Substitutions in an antibody against a DUF2283 domain-containing protein

The target was a DUF2283 domain-containing protein, or possibly one domain of it: MKFEYDKTVDAGYIYVADDIAEGEAVKTIQLNDNIILDFDKNGKLLGIEILDASKVLNKNVLLQSE

The starting antibody Fv, numbered sequentially along each chain, was: VH: QVQLVQSGAEVKKPGSSVKVSCKASGGDFSFLIISWVRQAPGQGLEWMGWILARSGRTNYAQKFQGRVIITADESSNTAYMELNSLKSEDTAVYYCAKPADLGGFNILRAHKNPFDIWGQGTMVTVSS VL: DIVLTQTPLSLPVSLGDQASISCRSSQSLLDSDGYNLLHWYLQKPGQSPKLLIYKASKRASGVPDRFSGSGSGTDFTLKISRVEAEDLGVYFCSQTYNYTGITFGAGTKLELK

Predicted complex (target, then binder):
Amino acid sequence: MKFEYDKTVDAGYIYVADDIAEGEAVKTIQLNDNIILDFDKNGKLLGIEILDASKVLNKNVLLQSE
Amino acid sequence: QVQLVQSGAEVKKPGSSVKVSCKASGGDFSFLIISWVRQAPGQGLEWMGWILARSGRTNYAQKFQGRVIITADESSNTAYMELNSLKSEDTAVYYCAKPADLGGFNILRAHKNPFDIWGQGTMVTVSS
Amino acid sequence: DIVLTQTPLSLPVSLGDQASISCRSSQSLLDSDGYNLLHWYLQKPGQSPKLLIYKASKRASGVPDRFSGSGSGTDFTLKISRVEAEDLGVYFCSQTYNYTGITFGAGTKLELK
């Protein structure tokens, strides 16, 4: 699994799949205010979006991915 | 499908401010990125900035830094663009626009997508 | 800022002609995912811009296949295989490679001879 953080938008993404092609995520489920799950057409988890990442993730995690 | 509807035309005097609204419908406003783009009469397109509706986080084009304020109100599903210290060269049509949804919502990639939905435009005329 | 240079600025045509519009970027628009972040819009008089081509070569929903985009890095081309009356207007290229400094080309006016 790979984690990517964009400081400009303060958002993170955890890639459960190694690569996510354009259009592959067909279902998005909001778990809470900060956590969103992306699924493919077969119901497999592709990745996890983390909004306002600096408010919900440890600084050490954010610094590692910069 | 998301729709963007803007406030009506405005006539302003130099030195004043204008605040244009952009109401979104047909999608989840909290996941929208709203950009503002202007076009002076007979001229090209000029990006002004964007806002992440959920967080209120903004980025402004360097040319407008210090004069533009972009805000969002989740309770009304409305984004706003305020331009201060107006000059005659600020006479333009002001558009709001959103990036295309190209497969789920990946915030790291969404702001790199092209604008697929545009508001109808708001003419702002600055004259003495 | 990333400068986009469009040529020509005016392109007179007859209906049924093939048209070709160039957009050159001051730096590469190829991102780390392998996408060229260059897009094409058509603006008809009195209307908002309409997305035609995104990521250099992909047609937006509802765009006829007579429109095609090509190019990579710094040099991009929009082609119209047979110009129809509804295709007249101003074509803009735009880059989102720098998403904190989005820019547009100056435009190419496609007009009848």
């Amino acid at each position: 699994m790979k984690f990517e953080y964009d400081k400009t938008v303060d958002a993170g993404y955890i890639y459960v799949a190694d690569d996510i092609a354009e259009g592959e995520a067909v279902k998005t489920i909001q778990l809470n205010d900060n956590i969103i799950l992306d699924f493919d057409k077969n119901g497999k988890l592709l990745g996890i979006e983390i909004l306002d990442a600096s408010k919900v993730l440890n600084k050490n995690v954010l610094l590692q991915s910069e | 499908q998301v729709q963007l509807v803007q406030s009506g035309a405005e006539v302003k005097k130099p030195g004043s401010s204008v605040k244009v609204s952009c109401k979104a419908s047909g999608g989840d406003f909290s996941f929208l990125i709203i950009s503002w783009v202007r076009q002076a009469p007979g001229q090209g397109l000029e990006w002004m900035g964007w806002i992440l509706a959920r967080s209120g986080r903004t980025n402004y084009a360097q040319k407008f830094q210090g004069r533009v304020i972009i805000t969002a109100d989740e309770s009304s599903n409305t984004a706003y663009m305020e331009l201060n210290s107006l000059k005659s060269e600020d006479t333009a049509v002001y558009y709001c626009a959103k990036p295309a949804d190209l497969g789920g919502f990946n915030i790291l990639r969404a702001h790199k997508n092209p604008f697929d939905i545009w508001g109808q435009g708001t003419m702002v005329t600055v004259s003495s | 800022d990333i400068v986009l240079t469009q040529t020509p600025l005016s392109l007179p045509v007859s209906l049924g002609d093939q048209a070709s519009i160039s957009c050159r970027s001051s730096q590469s628009l190829l991102d780390s995912d392998g996408y060229n972040l260059l897009h094409w819009y058509l603006q008809k008089p009195g209307q908002s811009p309409k997305l035609l081509i995104y990521k250099a070569s992909k047609r937006a929903s509802g765009v006829p296949d007579r429109f095609s985009g090509s190019g990579s890095g710094t040099d991009f081309t929009l082609k119209i295989s047979r110009v129809e009356a509804e295709d007249l207007g101003v074509y803009f290229c735009s880059q989102t490679y720098n998403y904190t400094g989005i820019t547009f080309g100056a435009g190419t006016k496609l007009e009848l001879k």

Every structure and outcome here came from a model's predictions, and none from an experiment.

We began with heavy Gly103→Tyr, which the model found about as likely to bind as the start. The glycine, in CDR-H3, had only grazed target Gly23 and Ala25, whereas the ring lay against target Ala21 and Glu22. Contacts elsewhere came and went, with heavy Arg109 losing its salt bridge to target Glu4, so gains and losses may have cancelled. The start remained the running best.

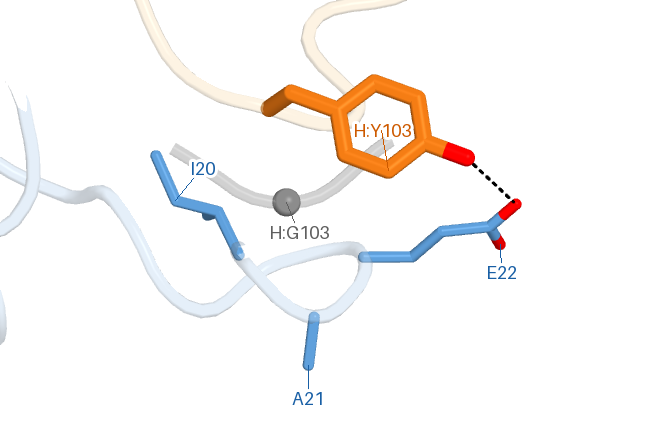
Heavy Gly103→Tyr near target Ile20, Ala21 and Glu22, with the old binder laid onto the new pose, the old side chain gray, the new one orange and target residues blue. Dashes in these pictures mark polar contacts in a single prediction; the description keeps to bonds found in a majority of the models.

Heavy Arg109→Asp + light Tyr99→Leu was far less likely to bind, by the model, which could not place it reliably. The arginine had paired with target Glu4 and hydrogen-bonded to target Tyr15, while the CDR-L3 tyrosine had hydrogen-bonded to target Asp6 and rested on Thr8. Aspartate reversed the charge facing an acid, and leucine had no hydroxyl to offer. Either could have been responsible.

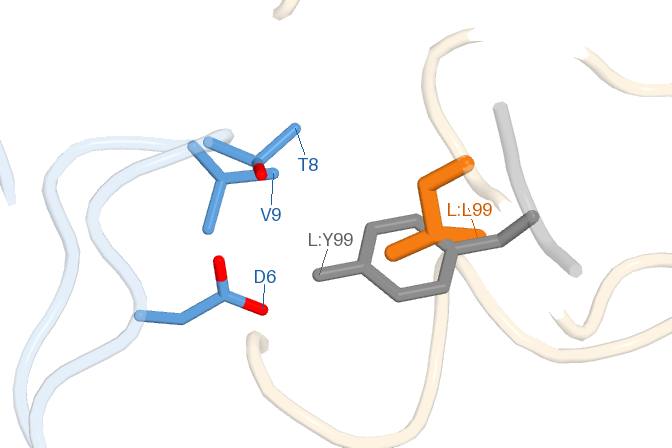
Light Tyr99→Leu beside target Asp6, Thr8 and Val9.

With heavy Gly103→Thr + light Tyr35→Asn, the predicted chance of binding hardly moved. Threonine reached target Glu22, while the CDR-L1 asparagine gave up the tyrosine's faint touch on that same residue. Neither change seemed to matter much, and neither was kept.

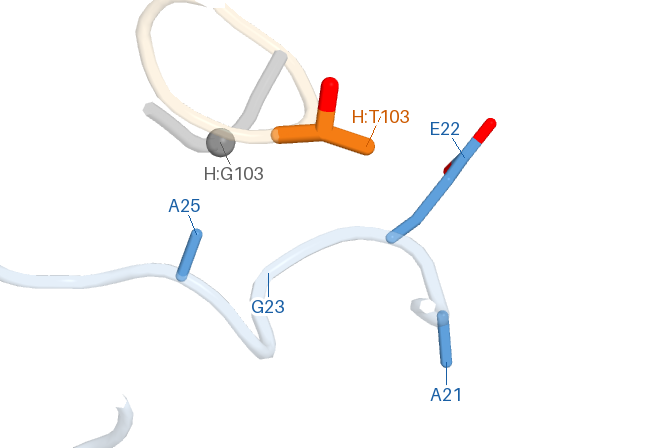
Heavy Gly103→Thr beside target Ala21, Glu22, Gly23 and Ala25.

Heavy Gly103→Leu also left the model's verdict about the same. Leucine leaned on target Glu22, and heavy Ile107 slipped off target Ala11. Position 103 apparently had room for quite different side chains, but filling that room was not enough to displace the start.

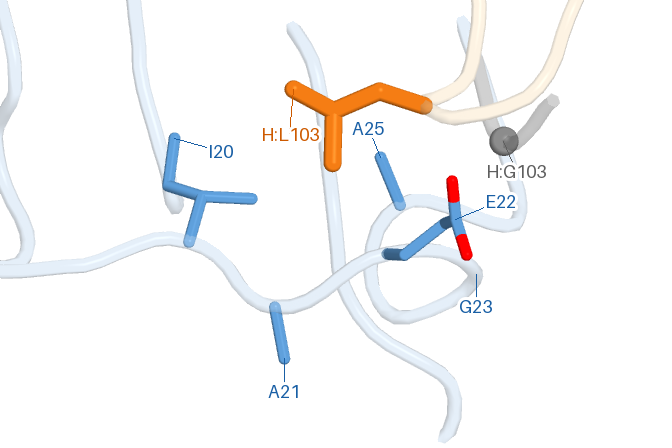
Heavy Gly103→Leu beside target Ile20 to Gly23 and Ala25.

The model judged heavy Arg54→Ile + heavy Phe105→Tyr more likely to bind. In CDR-H2, the arginine's salt bridge and hydrogen bond to target Asp33 gave way to isoleucine packing against target Leu51, a natural hydrophobic partner. In CDR-H3, tyrosine kept the phenylalanine's contacts with target Ile36 and Glu49 and added a hydrogen bond to target Asp38, made through its backbone and not its new hydroxyl. The credit could not be divided, and the pair became the running best.

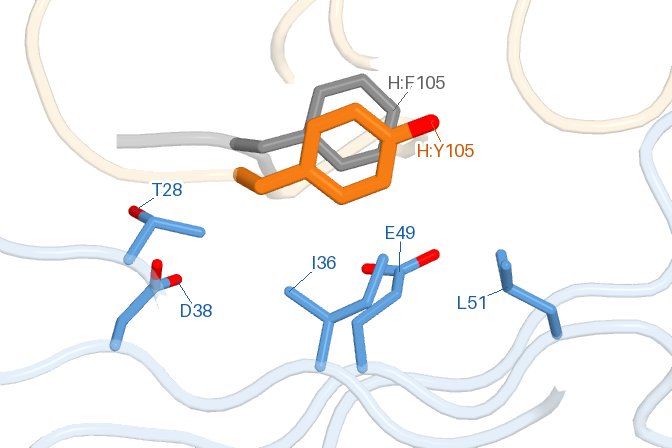
Heavy Phe105→Tyr among target Thr28, Ile36, Asp38, Glu49 and Leu51.

On this new background, heavy Gly103→Tyr was about as likely to bind as the running best, by the model. The ring again settled on target Ala21 and Glu22, and light Tyr54 joined it at Glu22. Heavy Arg109 traded target Glu4 for Asp19. The extra contact brought no clear benefit, so glycine stayed.

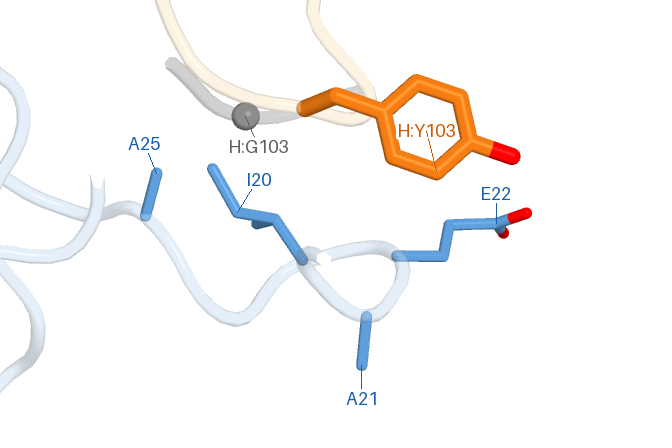
Heavy Gly103→Tyr near target Ile20, Ala21, Glu22 and Ala25.

Heavy Leu108→Arg made binding more likely in the prediction. This CDR-H3 leucine had lain against target Glu4, Tyr5, Asp6 and Ala11, a rather acidic setting for a hydrocarbon. Arginine still packed against Glu4 and Asp6, and it took over the Glu4 salt bridge from heavy Arg109, which now rested on target Tyr15. The better charge match probably explains the gain, even though light Asp33 ended up near the like-charged Glu4. This mutant became the running best.

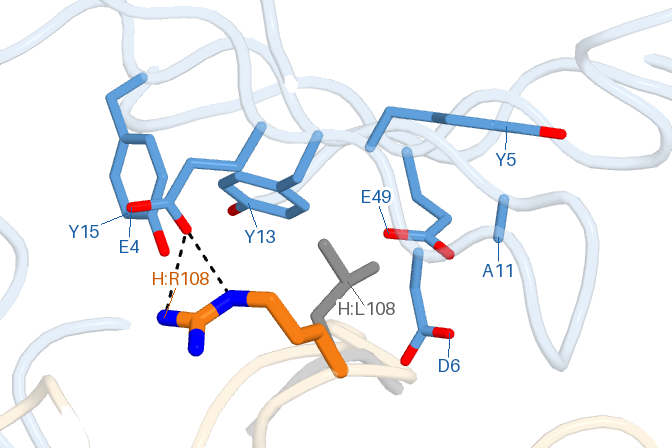
Heavy Leu108→Arg with target Glu4, Asp6 and their neighbors.

Next came heavy Leu102→Ile, which was more likely to bind, according to the model. The backbone hydrogen bond from this CDR-H3 position to target Gly23 survived, but the side chain left target Glu22. Light Lys55 lost its salt bridge to Glu22, and heavy Arg108 came away from target Asp6. These losses do not explain the improvement. Isoleucine was carried forward.

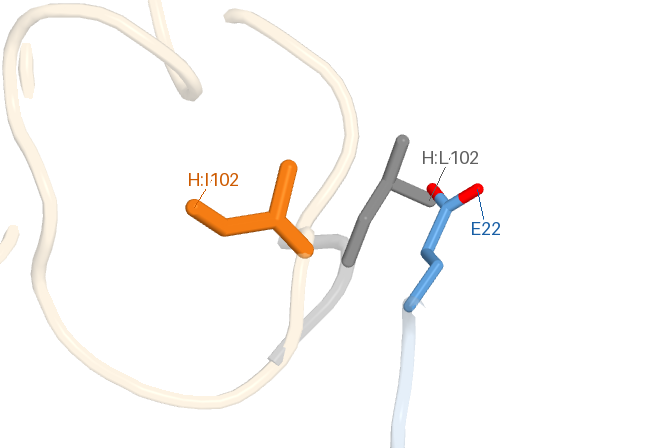
Heavy Leu102→Ile beside target Glu22.

For heavy Ile107→Phe + heavy Arg109→Ile, predicted binding became far less likely, and no dependable pose emerged. Ile107 had fitted against target Val9 and Glu49, where a ring may have been too bulky. Arg109 had hydrogen-bonded to target Tyr15 and the backbone of Ile20, which an isoleucine side chain cannot do. The two effects could not be separated.

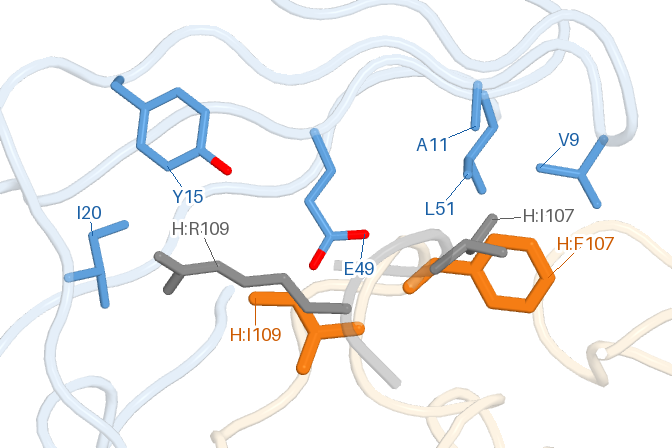
Heavy Ile107→Phe + heavy Arg109→Ile among target Val9, Tyr15, Ile20 and Glu49.

Heavy Gly104→Ser was far less likely to bind, by the model, and its position on the target was uncertain. The glycine had merely brushed target Ala25, Thr28 and Asp38. Perhaps there was no space for a side chain, or CDR-H3 needed a backbone shape that only glycine adopts easily. A residue with little contact could still matter a great deal.

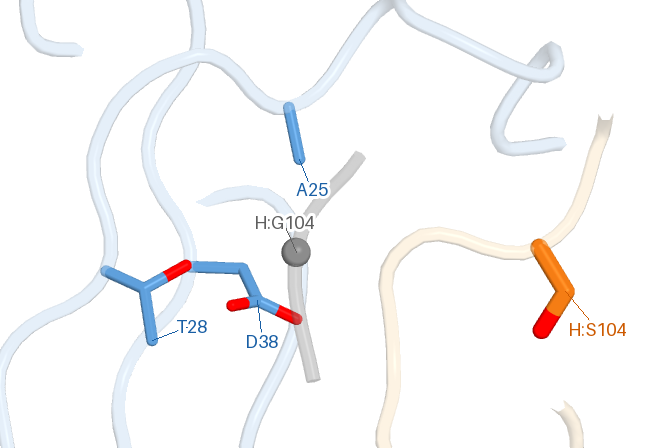
Heavy Gly104→Ser near target Ala25, Thr28 and Asp38, with the mutant laid onto the earlier design's pose.

The model rated heavy Tyr105→Lys + light Tyr99→Pro far less likely to bind and found no convincing complex. Lysine might have suited the nearby acids, but it lacked the flat ring that had covered target Ile36 and Glu49. Proline removed the hydroxyl that reached target Asp6 and may have distorted CDR-L3. Either loss might have sufficed.

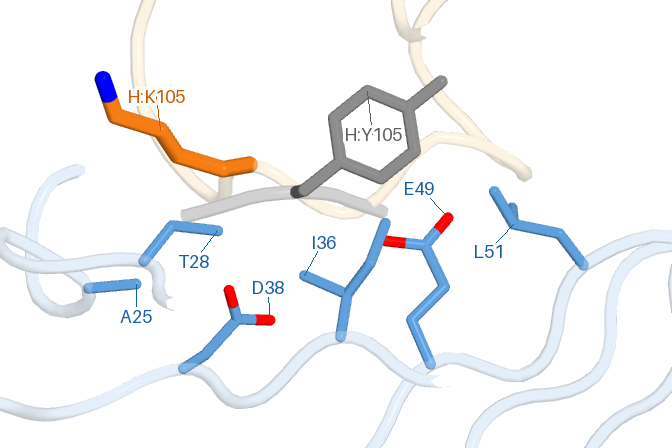
Heavy Tyr105→Lys among target Ile36, Asp38, Glu49 and Leu51.

Heavy Arg109→Phe, on its own, made binding far less likely in the model, again without a trustworthy pose. A ring could in principle have packed against target Tyr15, but it could not replace the hydrogen bonds to Tyr15 and the target's Ile20 backbone. This suggested that arginine's charged, hydrogen-bonding tip mattered more than its bulk.

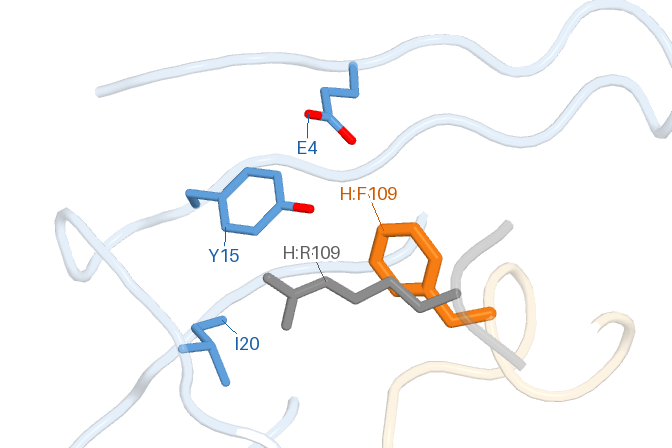
Heavy Arg109→Phe near target Glu4, Tyr15 and Ile20.

Heavy Ser30→Lys + heavy Gly103→Tyr + heavy His111→Leu came out more likely to bind, by the model. In CDR-H1, the long lysine hydrogen-bonded to target Gln30, where serine had made no lasting contact. Tyr103 covered target Ala21 and Glu22, and Leu111 just reached target Val9, which histidine had not steadily touched. Heavy Ile102 and light Tyr54 also engaged Glu22, while heavy Arg109 lost its hydrogen bond to target Tyr15. Tyr103 alone had been neutral on earlier backgrounds, so its companions or the combination may have made the difference. All three entered the running best.

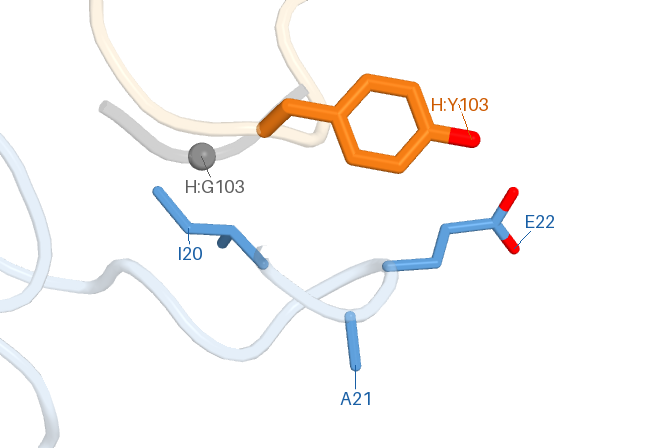
Heavy Gly103→Tyr near target Ile20, Ala21 and Glu22, with the old binder laid onto the new pose.

With heavy Phe31→Tyr + heavy Tyr105→Asn + heavy Arg109→Pro, the modelled chance of binding fell sharply, and the pose was unresolved. Phe31, in CDR-H1, had nestled against target Thr28, Gln30 and Ile36, where an added hydroxyl may or may not have fitted. Asparagine removed the other ring on Ile36, and proline removed the salt bridge to target Asp19. Since replacing Arg109 had been damaging by itself, this said little about the other two.

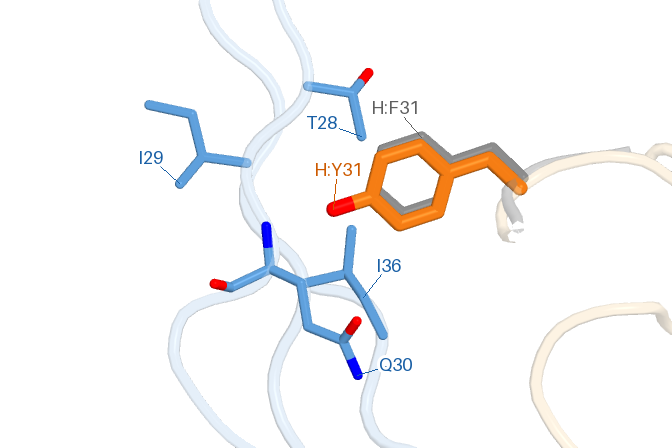
Heavy Phe31→Tyr near target Thr28, Ile29, Gln30 and Ile36, with the mutant laid onto the earlier design's pose.

Heavy Ile102→Leu, a return to the original residue, was more likely to bind, in the model's estimate. Both residues touched target Glu22 and made the backbone hydrogen bond to Gly23. With leucine, though, light Tyr54 packed against Glu22 and light Lys55 regained its salt bridge there. Because the opposite substitution had helped earlier, the preference probably depended on the surroundings, perhaps on the new Tyr103 next door. This became the running best.

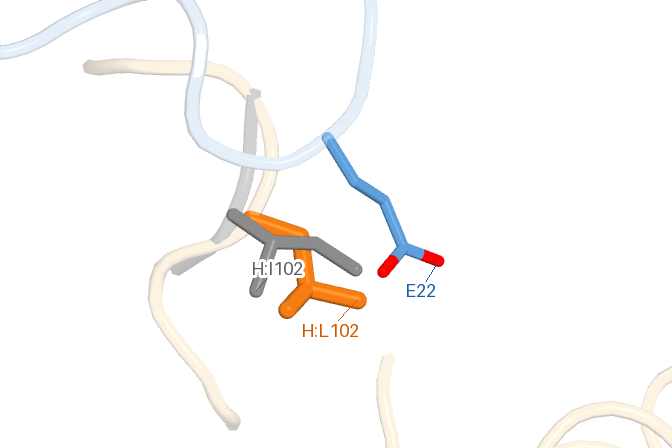
Heavy Ile102→Leu beside target Glu22.

Heavy Leu102→Pro + heavy Arg108→Lys + heavy Arg109→Gly was far less likely to bind, by the model. Proline, which has no backbone NH, lost the hydrogen bond to target Gly23 along with the contact with Glu22. Lysine stayed against target Asp6 but missed the Glu4 salt bridge despite its charge, and glycine gave up target Asp19. Heavy Ile107 also lost its backbone hydrogen bond to target Glu49. Several CDR-H3 anchors had gone together, so no single one could be blamed.

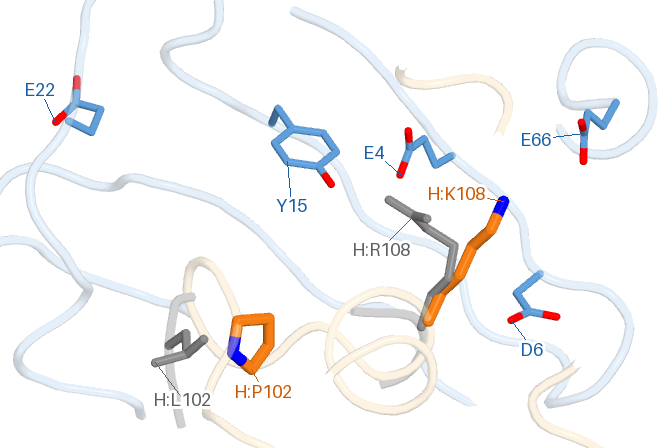
Heavy Arg108→Lys + heavy Leu102→Pro with target Glu4, Asp6, Tyr15 and Glu22.

The best design overall therefore carried heavy Ser30→Lys + Arg54→Ile + Gly103→Tyr + Phe105→Tyr + Leu108→Arg + His111→Leu, with the light chain unchanged. The model placed it confidently and found it far more likely to bind than the start.

Its sequence was: VH: QVQLVQSGAEVKKPGSSVKVSCKASGGDFKFLIISWVRQAPGQGLEWMGWILAISGRTNYAQKFQGRVIITADESSNTAYMELNSLKSEDTAVYYCAKPADLYGYNIRRALKNPFDIWGQGTMVTVSS VL: DIVLTQTPLSLPVSLGDQASISCRSSQSLLDSDGYNLLHWYLQKPGQSPKLLIYKASKRASGVPDRFSGSGSGTDFTLKISRVEAEDLGVYFCSQTYNYTGITFGAGTKLELK

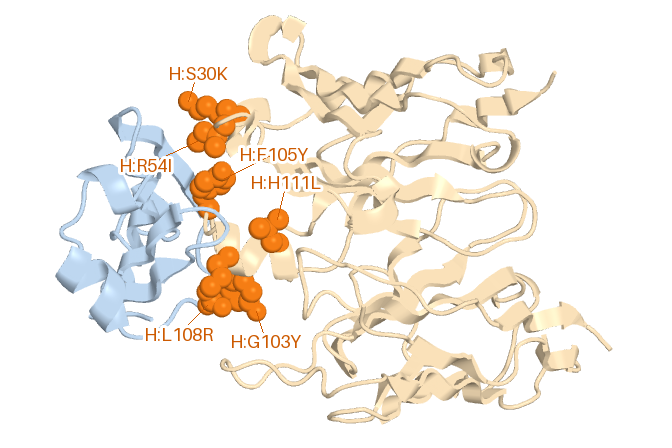
The whole final complex, with the target pale blue, the binder pale orange and side chains that differ from the start as orange spheres.

For this target, the predictions favored a CDR-H3 that met acids with arginines: heavy Arg108 at target Glu4, and heavy Arg109 at target Asp19. They favored covering target Ile36 and Leu51 with rings and hydrocarbon, supplied by heavy Phe31, Ile54 and Tyr105, with heavy Ile107 against target Val9 and Glu49. Backbone hydrogen bonds from heavy 102, 105 and 107 held the loop to target Gly23, Asp38 and Glu49. Target Glu22 was surrounded by heavy Leu102 and Tyr103 and by light Tyr54, Lys55 and Lys58, while heavy Lys30 and light Tyr99 offered hydrogen bonds to target Gln30 and Asp6.

Heavy 103 tolerated varied side chains, and the choice between leucine and isoleucine at heavy 102 depended on context. The predictions argued most directly against replacing heavy Gly104 or Arg109. They also discouraged losing the rings at heavy 105 and light 99, enlarging heavy Ile107 or putting proline in the binding loops, although those changes were only seen alongside others.